# Antibody Fv variants against a helix-turn-helix regulator

The target is a helix-turn-helix transcriptional regulator from Alphaproteobacteria.

Target sequence: MLGTELPEWRSRNRFTQDTLRMALGVKSRQTIITWEKSTEPLPRLVELALMTLERFPEERKVTTLATVHRTPIPASF

Starting Fv, numbered sequentially along each chain: VH: EVTLKESGPALVKPTQTLTLTCTFSGFSLSTNNIWAGWIRQPPGKALEWLANIYSKDKKIYNPSLKNRLTISKDTSKNQVVLTMTNMDPVDTATYYCARGGAEGLDVWGQGTMVTVSS VL: DIQMTQSPSSLSASVGDRVTITCLASEDVYGFLAWYQQKPGKAPKLLIYAADRLQSGVPSRFSGSGSGTDYTLTISSLQPEDFATYYCQQDYRPPQTFGGGTKVEIK

Predicted starting complex, target first:
Amino acid sequence: MLGTELPEWRSRNRFTQDTLRMALGVKSRQTIITWEKSTEPLPRLVELALMTLERFPEERKVTTLATVHRTPIPASF
Amino acid sequence: EVTLKESGPALVKPTQTLTLTCTFSGFSLSTNNIWAGWIRQPPGKALEWLANIYSKDKKIYNPSLKNRLTISKDTSKNQVVLTMTNMDPVDTATYYCARGGAEGLDVWGQGTMVTVSS
Amino acid sequence: DIQMTQSPSSLSASVGDRVTITCLASEDVYGFLAWYQQKPGKAPKLLIYAADRLQSGVPSRFSGSGSGTDYTLTISSLQPEDFATYYCQQDYRPPQTFGGGTKVEIK
């Protein structure tokens, strides 16, 4: 998936940039914005996270996992 | 200003096929982060989702109506089309088209009333 | 299919009242819950998305809350223009079912 394809993916899956960053455990919406401008493939780690969000709906929220520490995903590839 | 307008017949006989057209104004249907949907509302009843079409031409249908519905788009005309076969009096409703995004159905057409009777 | 049960089906309230409408899903919808306002003869209007996010242009007296199967729309100070029917909708999985509606009448 190219970064520029992410707006379609998250719109279809009902994520705003803010709700997607929360589901991924990313601190800033700017990281999502930066990804969406990229013409390169998203990092493999990000692609696996997106596939997980599609397949396992309970992973779409972070609040029930307050004890889970998510590693920030970098803004750039 | 983004507007949507439904067009089609107001009266359809049982067993006929209904064709509804939704025309987008003030916005291009080719935009990659939006989608379109159709929703109906029988008089005095709740809203019922019918179908969605996404920017990459992925389509989803209400399973209870799947064999009767076809959704398509014509980006050159800025239109989305819904076809529903084998109409029955229980299908009498106001039919809405709507634009969708990450937030949900953010722009709706005014709706068109379709009556199915002999 | 995910069933959405709204309560109450109707209510009457005075201008300035706090109004609460509830929506119960038959299974977890993980916050994929929207609220729509519909006035007679008009199309629905999106008020709240993602359970608690206010749509642009919607007055701040509207708020949403809830998680899991239980969701709430609140109007903090009812205004005369808030006379309408309100619908919740899950859009977690197809078919994206709506609640039966709550008609709000102003005294």

All structures and binding outcomes here are computed predictions, not measurements.

## The target surface from R14 to T19

Step 1 is light R53Y. Taken alone, this variant is predicted to bind less tightly than the parent, here the starting design. Light R53, in CDR-L2, forms a salt bridge with target D18 and rests against target T19. The variant has no reliable pose, but a neutral tyrosine cannot keep that charge pair, which probably explains the loss.

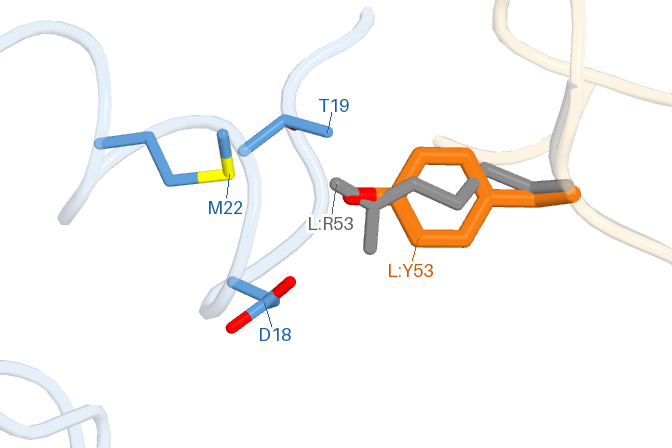
Light R53Y overlaid on the parent's pose near target D18, T19 and M22, with the old side chain gray, the new one orange and target residues blue. Each close-up shows one of several predicted models, with close polar atoms joined by dashes; the text goes by what most predictions agree on, which may be fewer bonds.

Step 2 is heavy A102K, and for this variant the modelled interface binds far worse. Heavy A102, in CDR-H3, sits against target T16. No dependable pose emerges with lysine, whose long, charged side chain may not fit where a methyl group does.

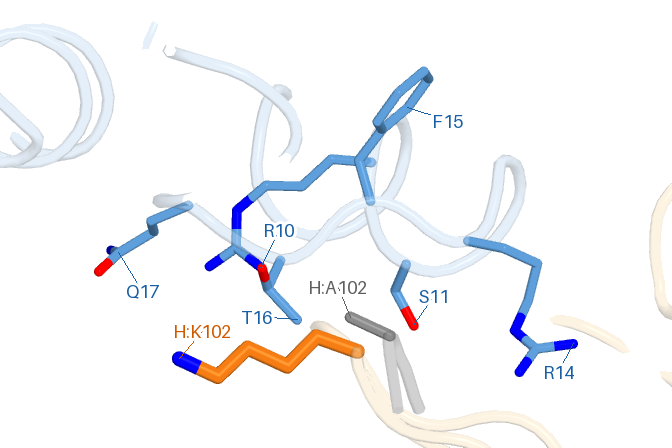
Heavy A102K overlaid on the parent's pose near target S11, R14, F15 and T16.

Step 3 combines heavy G101S + light R53Q, after which the predicted affinity is lower. In the parent, the backbone of heavy G101 in CDR-H3 hydrogen-bonds to target R14, and light R53 pairs with target D18. The new contacts are uncertain. Losing the arginine's charge would fit step 1, but the serine may contribute too. The starting design remains the parent.

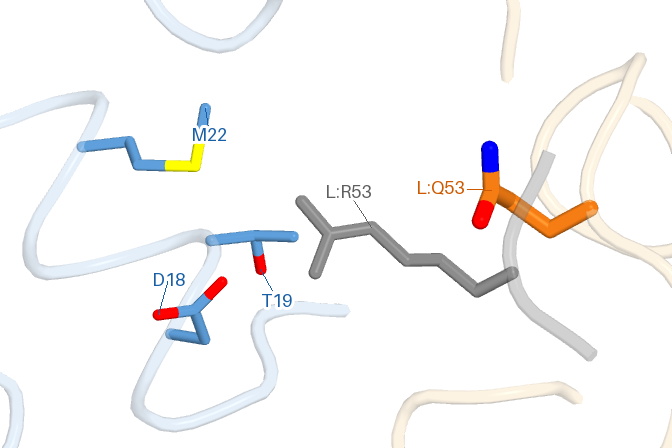
Light R53Q beside target D18, T19 and M22.

Step 4 is heavy G101K. With it in place, the target is expected to be engaged better than by the parent. The glycine's backbone hydrogen bond to target R14 goes, and the lysine only grazes target S11 and R14. Elsewhere, heavy N32 gains a hydrogen bond to the backbone of target T4, and heavy A102 gains contact with target F15. The benefit therefore looks indirect, perhaps because replacing a flexible glycine changes how the loop sits. The edit is carried forward.

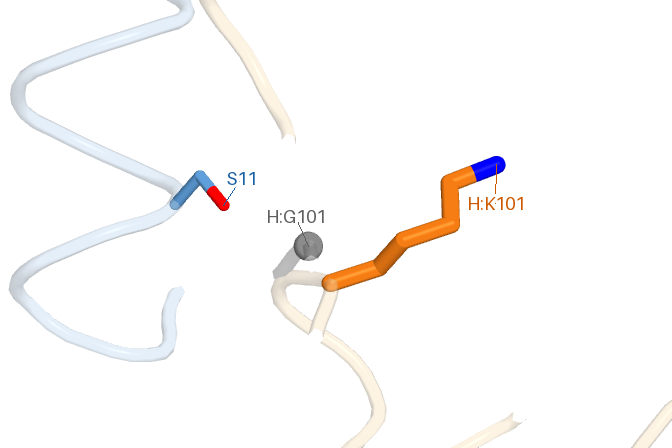
Heavy G101K beside target S11.

Step 5, heavy A102S, is on its own predicted to bind far less tightly than the new parent. The alanine now lies against both target F15 and T16, whereas the serine variant cannot be placed with confidence. Serine adds only a hydroxyl, but a polar group can be costly if it sheds water without finding a hydrogen-bond partner.

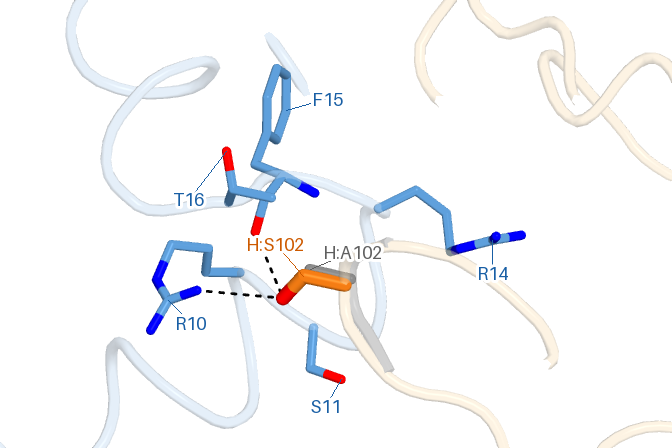
Heavy A102S among target R10, S11, R14, F15 and T16.

For heavy A102T, in step 6, computed binding is also far worse. Threonine brings a hydroxyl and a branch to the alanine's contact with target F15 and T16, and no trustworthy pose results. Together, lysine, serine and threonine suggest that this spot needs a small, nonpolar side chain. The alanine stays.

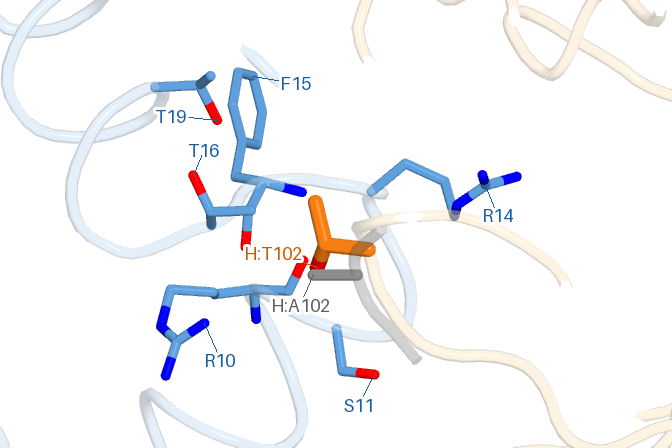
Heavy A102T overlaid on the parent's pose near target R14, F15, T16 and T19.

## CDR-H1 and the surrounding loops

Step 7 is heavy N33V + heavy E103Q, after which the modelled affinity is far lower. Heavy N33, in CDR-H1, touches target P7 and hydrogen-bonds through its backbone to target S11, while heavy E103, in CDR-H3, lies against target T16. Valine's branching might strain one loop, or losing a charge might unsettle the other. With both changed and no reliable pose, the cause stays open.

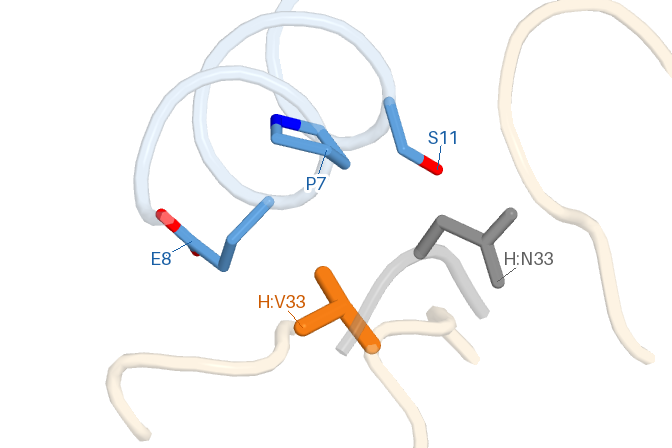
Heavy N33V overlaid on the parent's pose near target P7, E8 and S11.

Step 8 puts heavy I34L + light D91Q in place, and the target is predicted to be engaged worse than by the parent. Heavy I34 in CDR-H1 hardly reaches target S11, whereas light D91 in CDR-L3 presses against target R14 and forms a salt bridge with it. The variant's pose is uncertain. Neutralizing the aspartate is the likelier cause, though the leucine's effect is not separated from it.

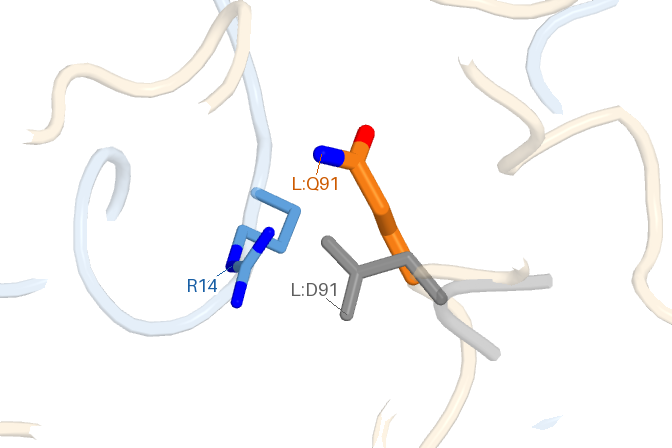
Light D91Q beside target R14.

Step 9 is heavy N33Y + light F32L. Taken together, these edits are predicted to give tighter binding than the parent's. Heavy Y33 keeps the contact with target P7 and the backbone hydrogen bond to target S11, and aromatic rings often sit well against proline. In CDR-L1, light F32 touches target R14, F15, R60 and V62, while the smaller leucine retains only target R60.

Around them, heavy W35 and the backbone of heavy A102 gain hydrogen bonds to target S11, and heavy N32 meets target P7. Light D52 leaves target T64, and light Y92 loses a hydrogen bond to the backbone of target E58. The Fv seems to trade light-chain contacts for a better heavy-chain fit. Neither edit can be credited alone, and both join the parent.

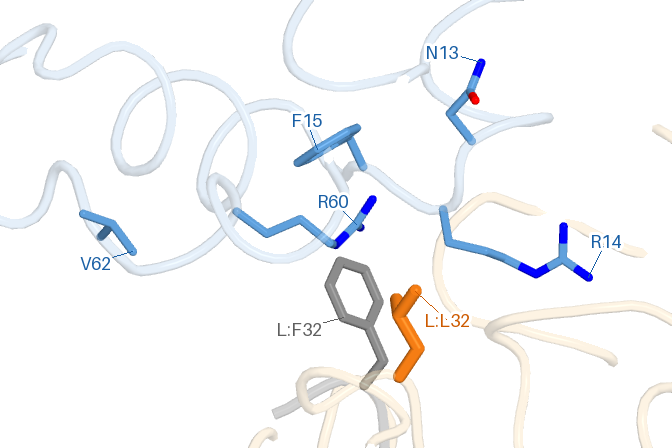
Light F32L near target R14, F15, R60 and V62.

For heavy N32D, in step 10, the modelled interface binds about the same. This CDR-H1 residue stays against target P7 but exchanges its hydrogen bond to the backbone of target T4 for a backbone-to-backbone one with target E8. Heavy Y54 also reaches target E8. Meanwhile, the salt bridges from heavy K56 to target E5 and from light R53 to target D18 disappear, as does the contact of light Y49 with target T16. Gains and losses plausibly cancel, and the parent keeps its asparagine.

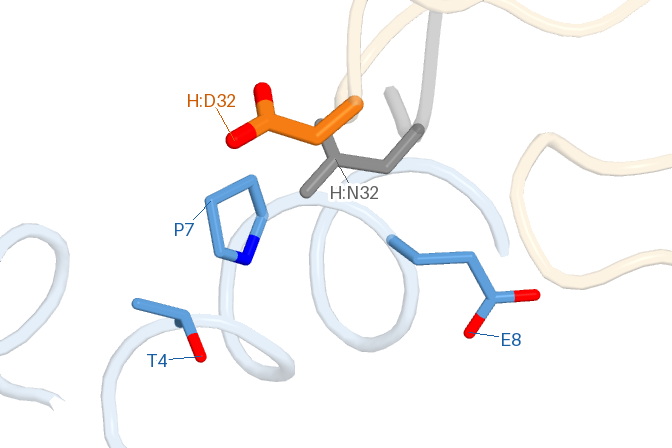
Heavy N32D beside target T4, P7 and E8.

After heavy W35Y + heavy Y54D, in step 11, the predicted affinity is far lower. Heavy W35 in CDR-H1 covers target S11 and R14 and hydrogen-bonds to that serine, while heavy Y54 in CDR-H2 lies against target R12. Aspartate might seem a natural partner for arginine, yet no convincing pose emerges. The target's arginines may favor broad aromatic surfaces here, although this step cannot divide the loss between the edits.

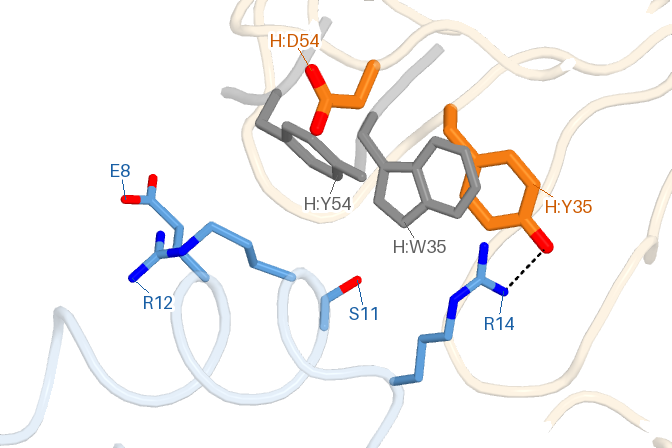
Heavy W35Y + heavy Y54D near target E8, S11, R12 and R14.

With heavy Y33D + light L32Q in place for step 12, the target is expected to be engaged worse than by the parent. Heavy D33 keeps the contacts with target P7 and S11 and adds a salt bridge to target R10. Light Q32 hydrogen-bonds to target R60 where leucine packs, and heavy N32 gains a backbone hydrogen bond with target E8. However, heavy W35 loses its hydrogen bond to target S11, and light Y49 leaves target T16. New polar contacts compete with water and may not repay what is lost, so neither edit is kept.

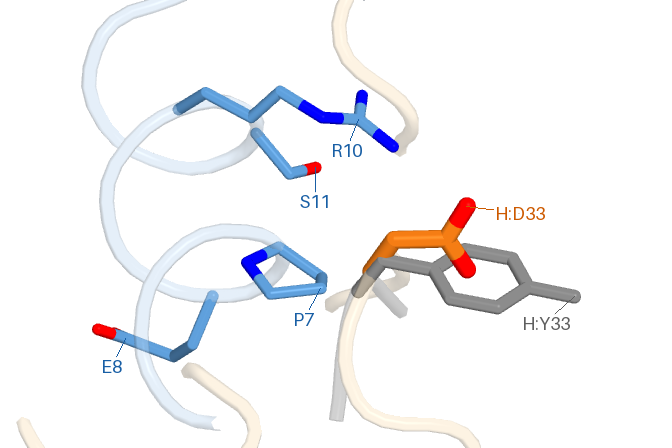
Heavy Y33D beside target P7, E8, R10 and S11.

## CDR-L3 and CDR-H2

Step 13 is light Y92T, which by itself is predicted to bind more tightly than the parent. The tyrosine in CDR-L3 rests on target P57, which threonine scarcely brushes. Elsewhere, heavy Y54 gains a hydrogen bond to target R14, light Y30 meets target K61, heavy N32 shifts from target P7 to E8, and heavy A102 loses its packing against target R14. The smaller side chain may let the Fv settle more favorably, since the local contact does not explain the gain. The edit joins the parent.

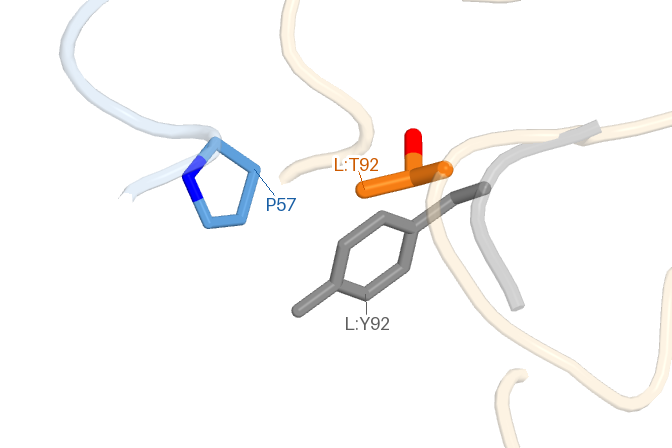
Light Y92T beside target P57.

For heavy S55E, in step 14, the computed interface binds worse. The serine in CDR-H2 barely reaches target E8, while glutamate lies against it, bringing like charges together. Heavy K56 loses contact with target E8, heavy Y54 loses its hydrogen bond to target R14, and heavy K58 moves against target R12, another like-charged pairing. Repulsion is a reasonable explanation.

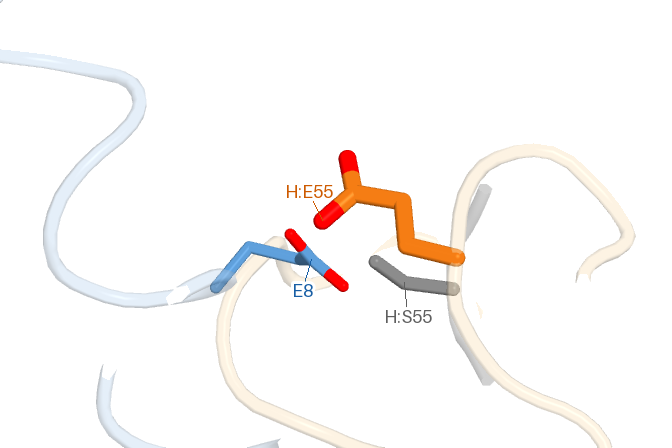
Heavy S55E beside target E8.

Step 15 is heavy Y54I, after which the expected affinity is far lower. The tyrosine both lies along target R12 and hydrogen-bonds to target R14. The isoleucine variant has no dependable pose, but it lacks the flat ring and the hydroxyl, which suggests that hydrophobic bulk alone is not enough. This also fits step 11.

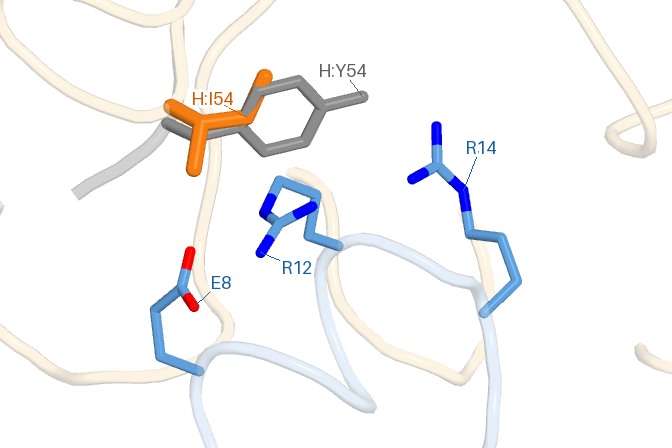
Heavy Y54I overlaid on the parent's pose near target E8, R12 and R14.

## Around target R14, T16 and R60

With light D91W in place for step 16, the target is predicted to be engaged far worse than by the parent. The aspartate's packing and salt bridge with target R14 are gone, and the Fv adopts a different pose, in which the tryptophan's backbone hydrogen-bonds to target S11. Read alongside step 8, this suggests that a compact acid here helps set the Fv's orientation.

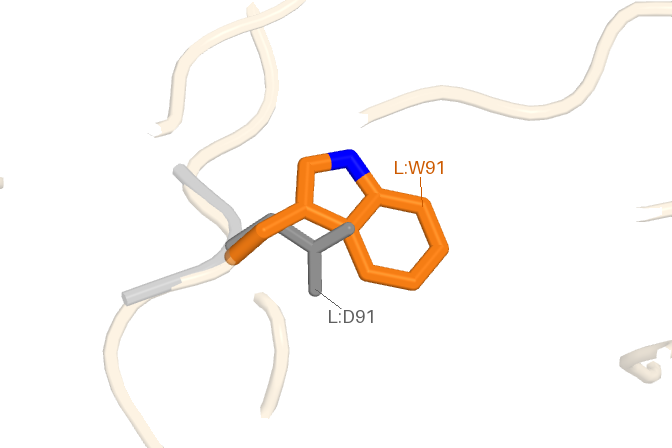
Light D91W, with the parent overlaid on the variant's pose and no target residue near enough to draw.

Step 17 is heavy E103M. Taken alone, this variant is modelled as binding far less tightly than the parent. The glutamate rests against target T16, and the methionine variant cannot be placed reliably. That contact does not explain so large a loss. Step 7 also removes this charge, so the carboxylate may matter, perhaps by supporting the loop's shape.

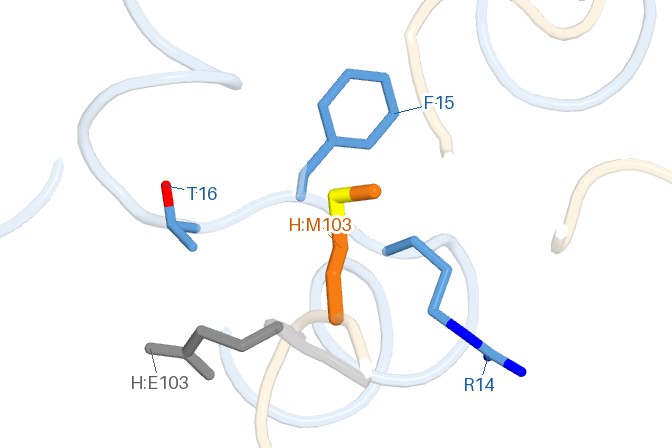
Heavy E103M overlaid on the parent's pose near target R14, F15 and T16.

For light L32I, in step 18, predicted binding is worse. Leucine in the current parent touches target R14 and R60, and so does isoleucine. The differences lie in the heavy chain, where the backbones of A102 and E103 gain hydrogen bonds to target R14, while heavy W35 and Y54 lose theirs to target S11 and R14, respectively. Moving the side chain's branch may nudge the interface into a less favorable network. The leucine stays.

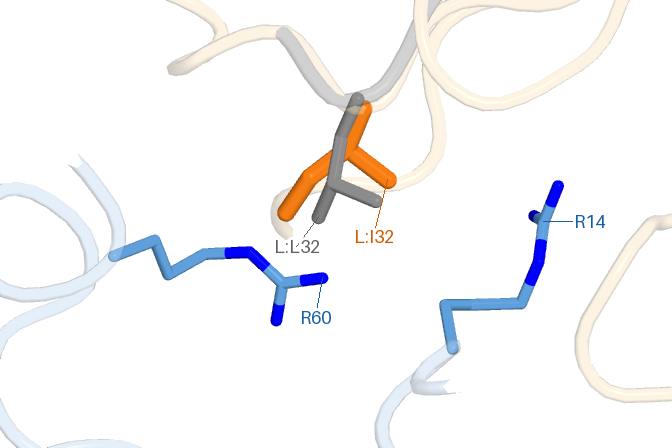
Light L32I beside target R14 and R60.

## The whole interface

The best design is the one from step 13, carrying heavy N33Y + heavy G101K + light F32L + light Y92T. It is predicted to bind far better than the start, and its interface is modelled with confidence.

Final sequence: VH: EVTLKESGPALVKPTQTLTLTCTFSGFSLSTNYIWAGWIRQPPGKALEWLANIYSKDKKIYNPSLKNRLTISKDTSKNQVVLTMTNMDPVDTATYYCARGKAEGLDVWGQGTMVTVSS VL: DIQMTQSPSSLSASVGDRVTITCLASEDVYGLLAWYQQKPGKAPKLLIYAADRLQSGVPSRFSGSGSGTDYTLTISSLQPEDFATYYCQQDTRPPQTFGGGTKVEIK

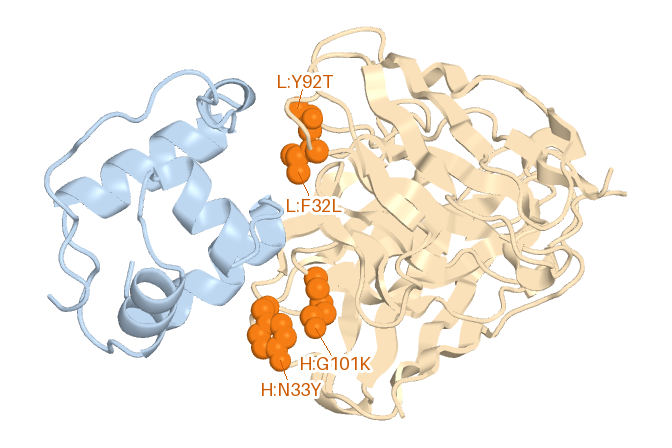
The whole final complex, with the target pale blue, the binder pale orange and side chains that differ from the start as orange spheres.

The predictions favor a binder built around target S11 through T16. Target R14 is best met by a compact acid at light 91 and by aromatic side chains that can also hydrogen-bond, tryptophan at heavy 35 and tyrosine at heavy 54, though the tryptophan is only changed as part of a pair. Target F15 and T16 call for a small, nonpolar alanine at heavy 102, with glutamate kept at heavy 103.

Around that center, the models favor a positive charge at light 53 facing target D18, and the combination of tyrosine at heavy 33 on target P7 with leucine at light 32 on target R14 and R60. Salt bridges from heavy K56 to target E5 and from light D28 to target K61 complete the edges, along with light Y30 against target P57, E58, R60 and K61. Lysine at heavy 101 and threonine at light 92 are preferred despite making little contact.

The predictions argue against larger or polar side chains at heavy 102, removing the ring at heavy 54, neutralizing light 53, light 91 or heavy 103, an acid at heavy 55 opposite target E8, and isoleucine at light 32. They also disfavor new contacts that come at the cost of the hydrogen bonds from heavy W35 and Y54 to target S11 and R14.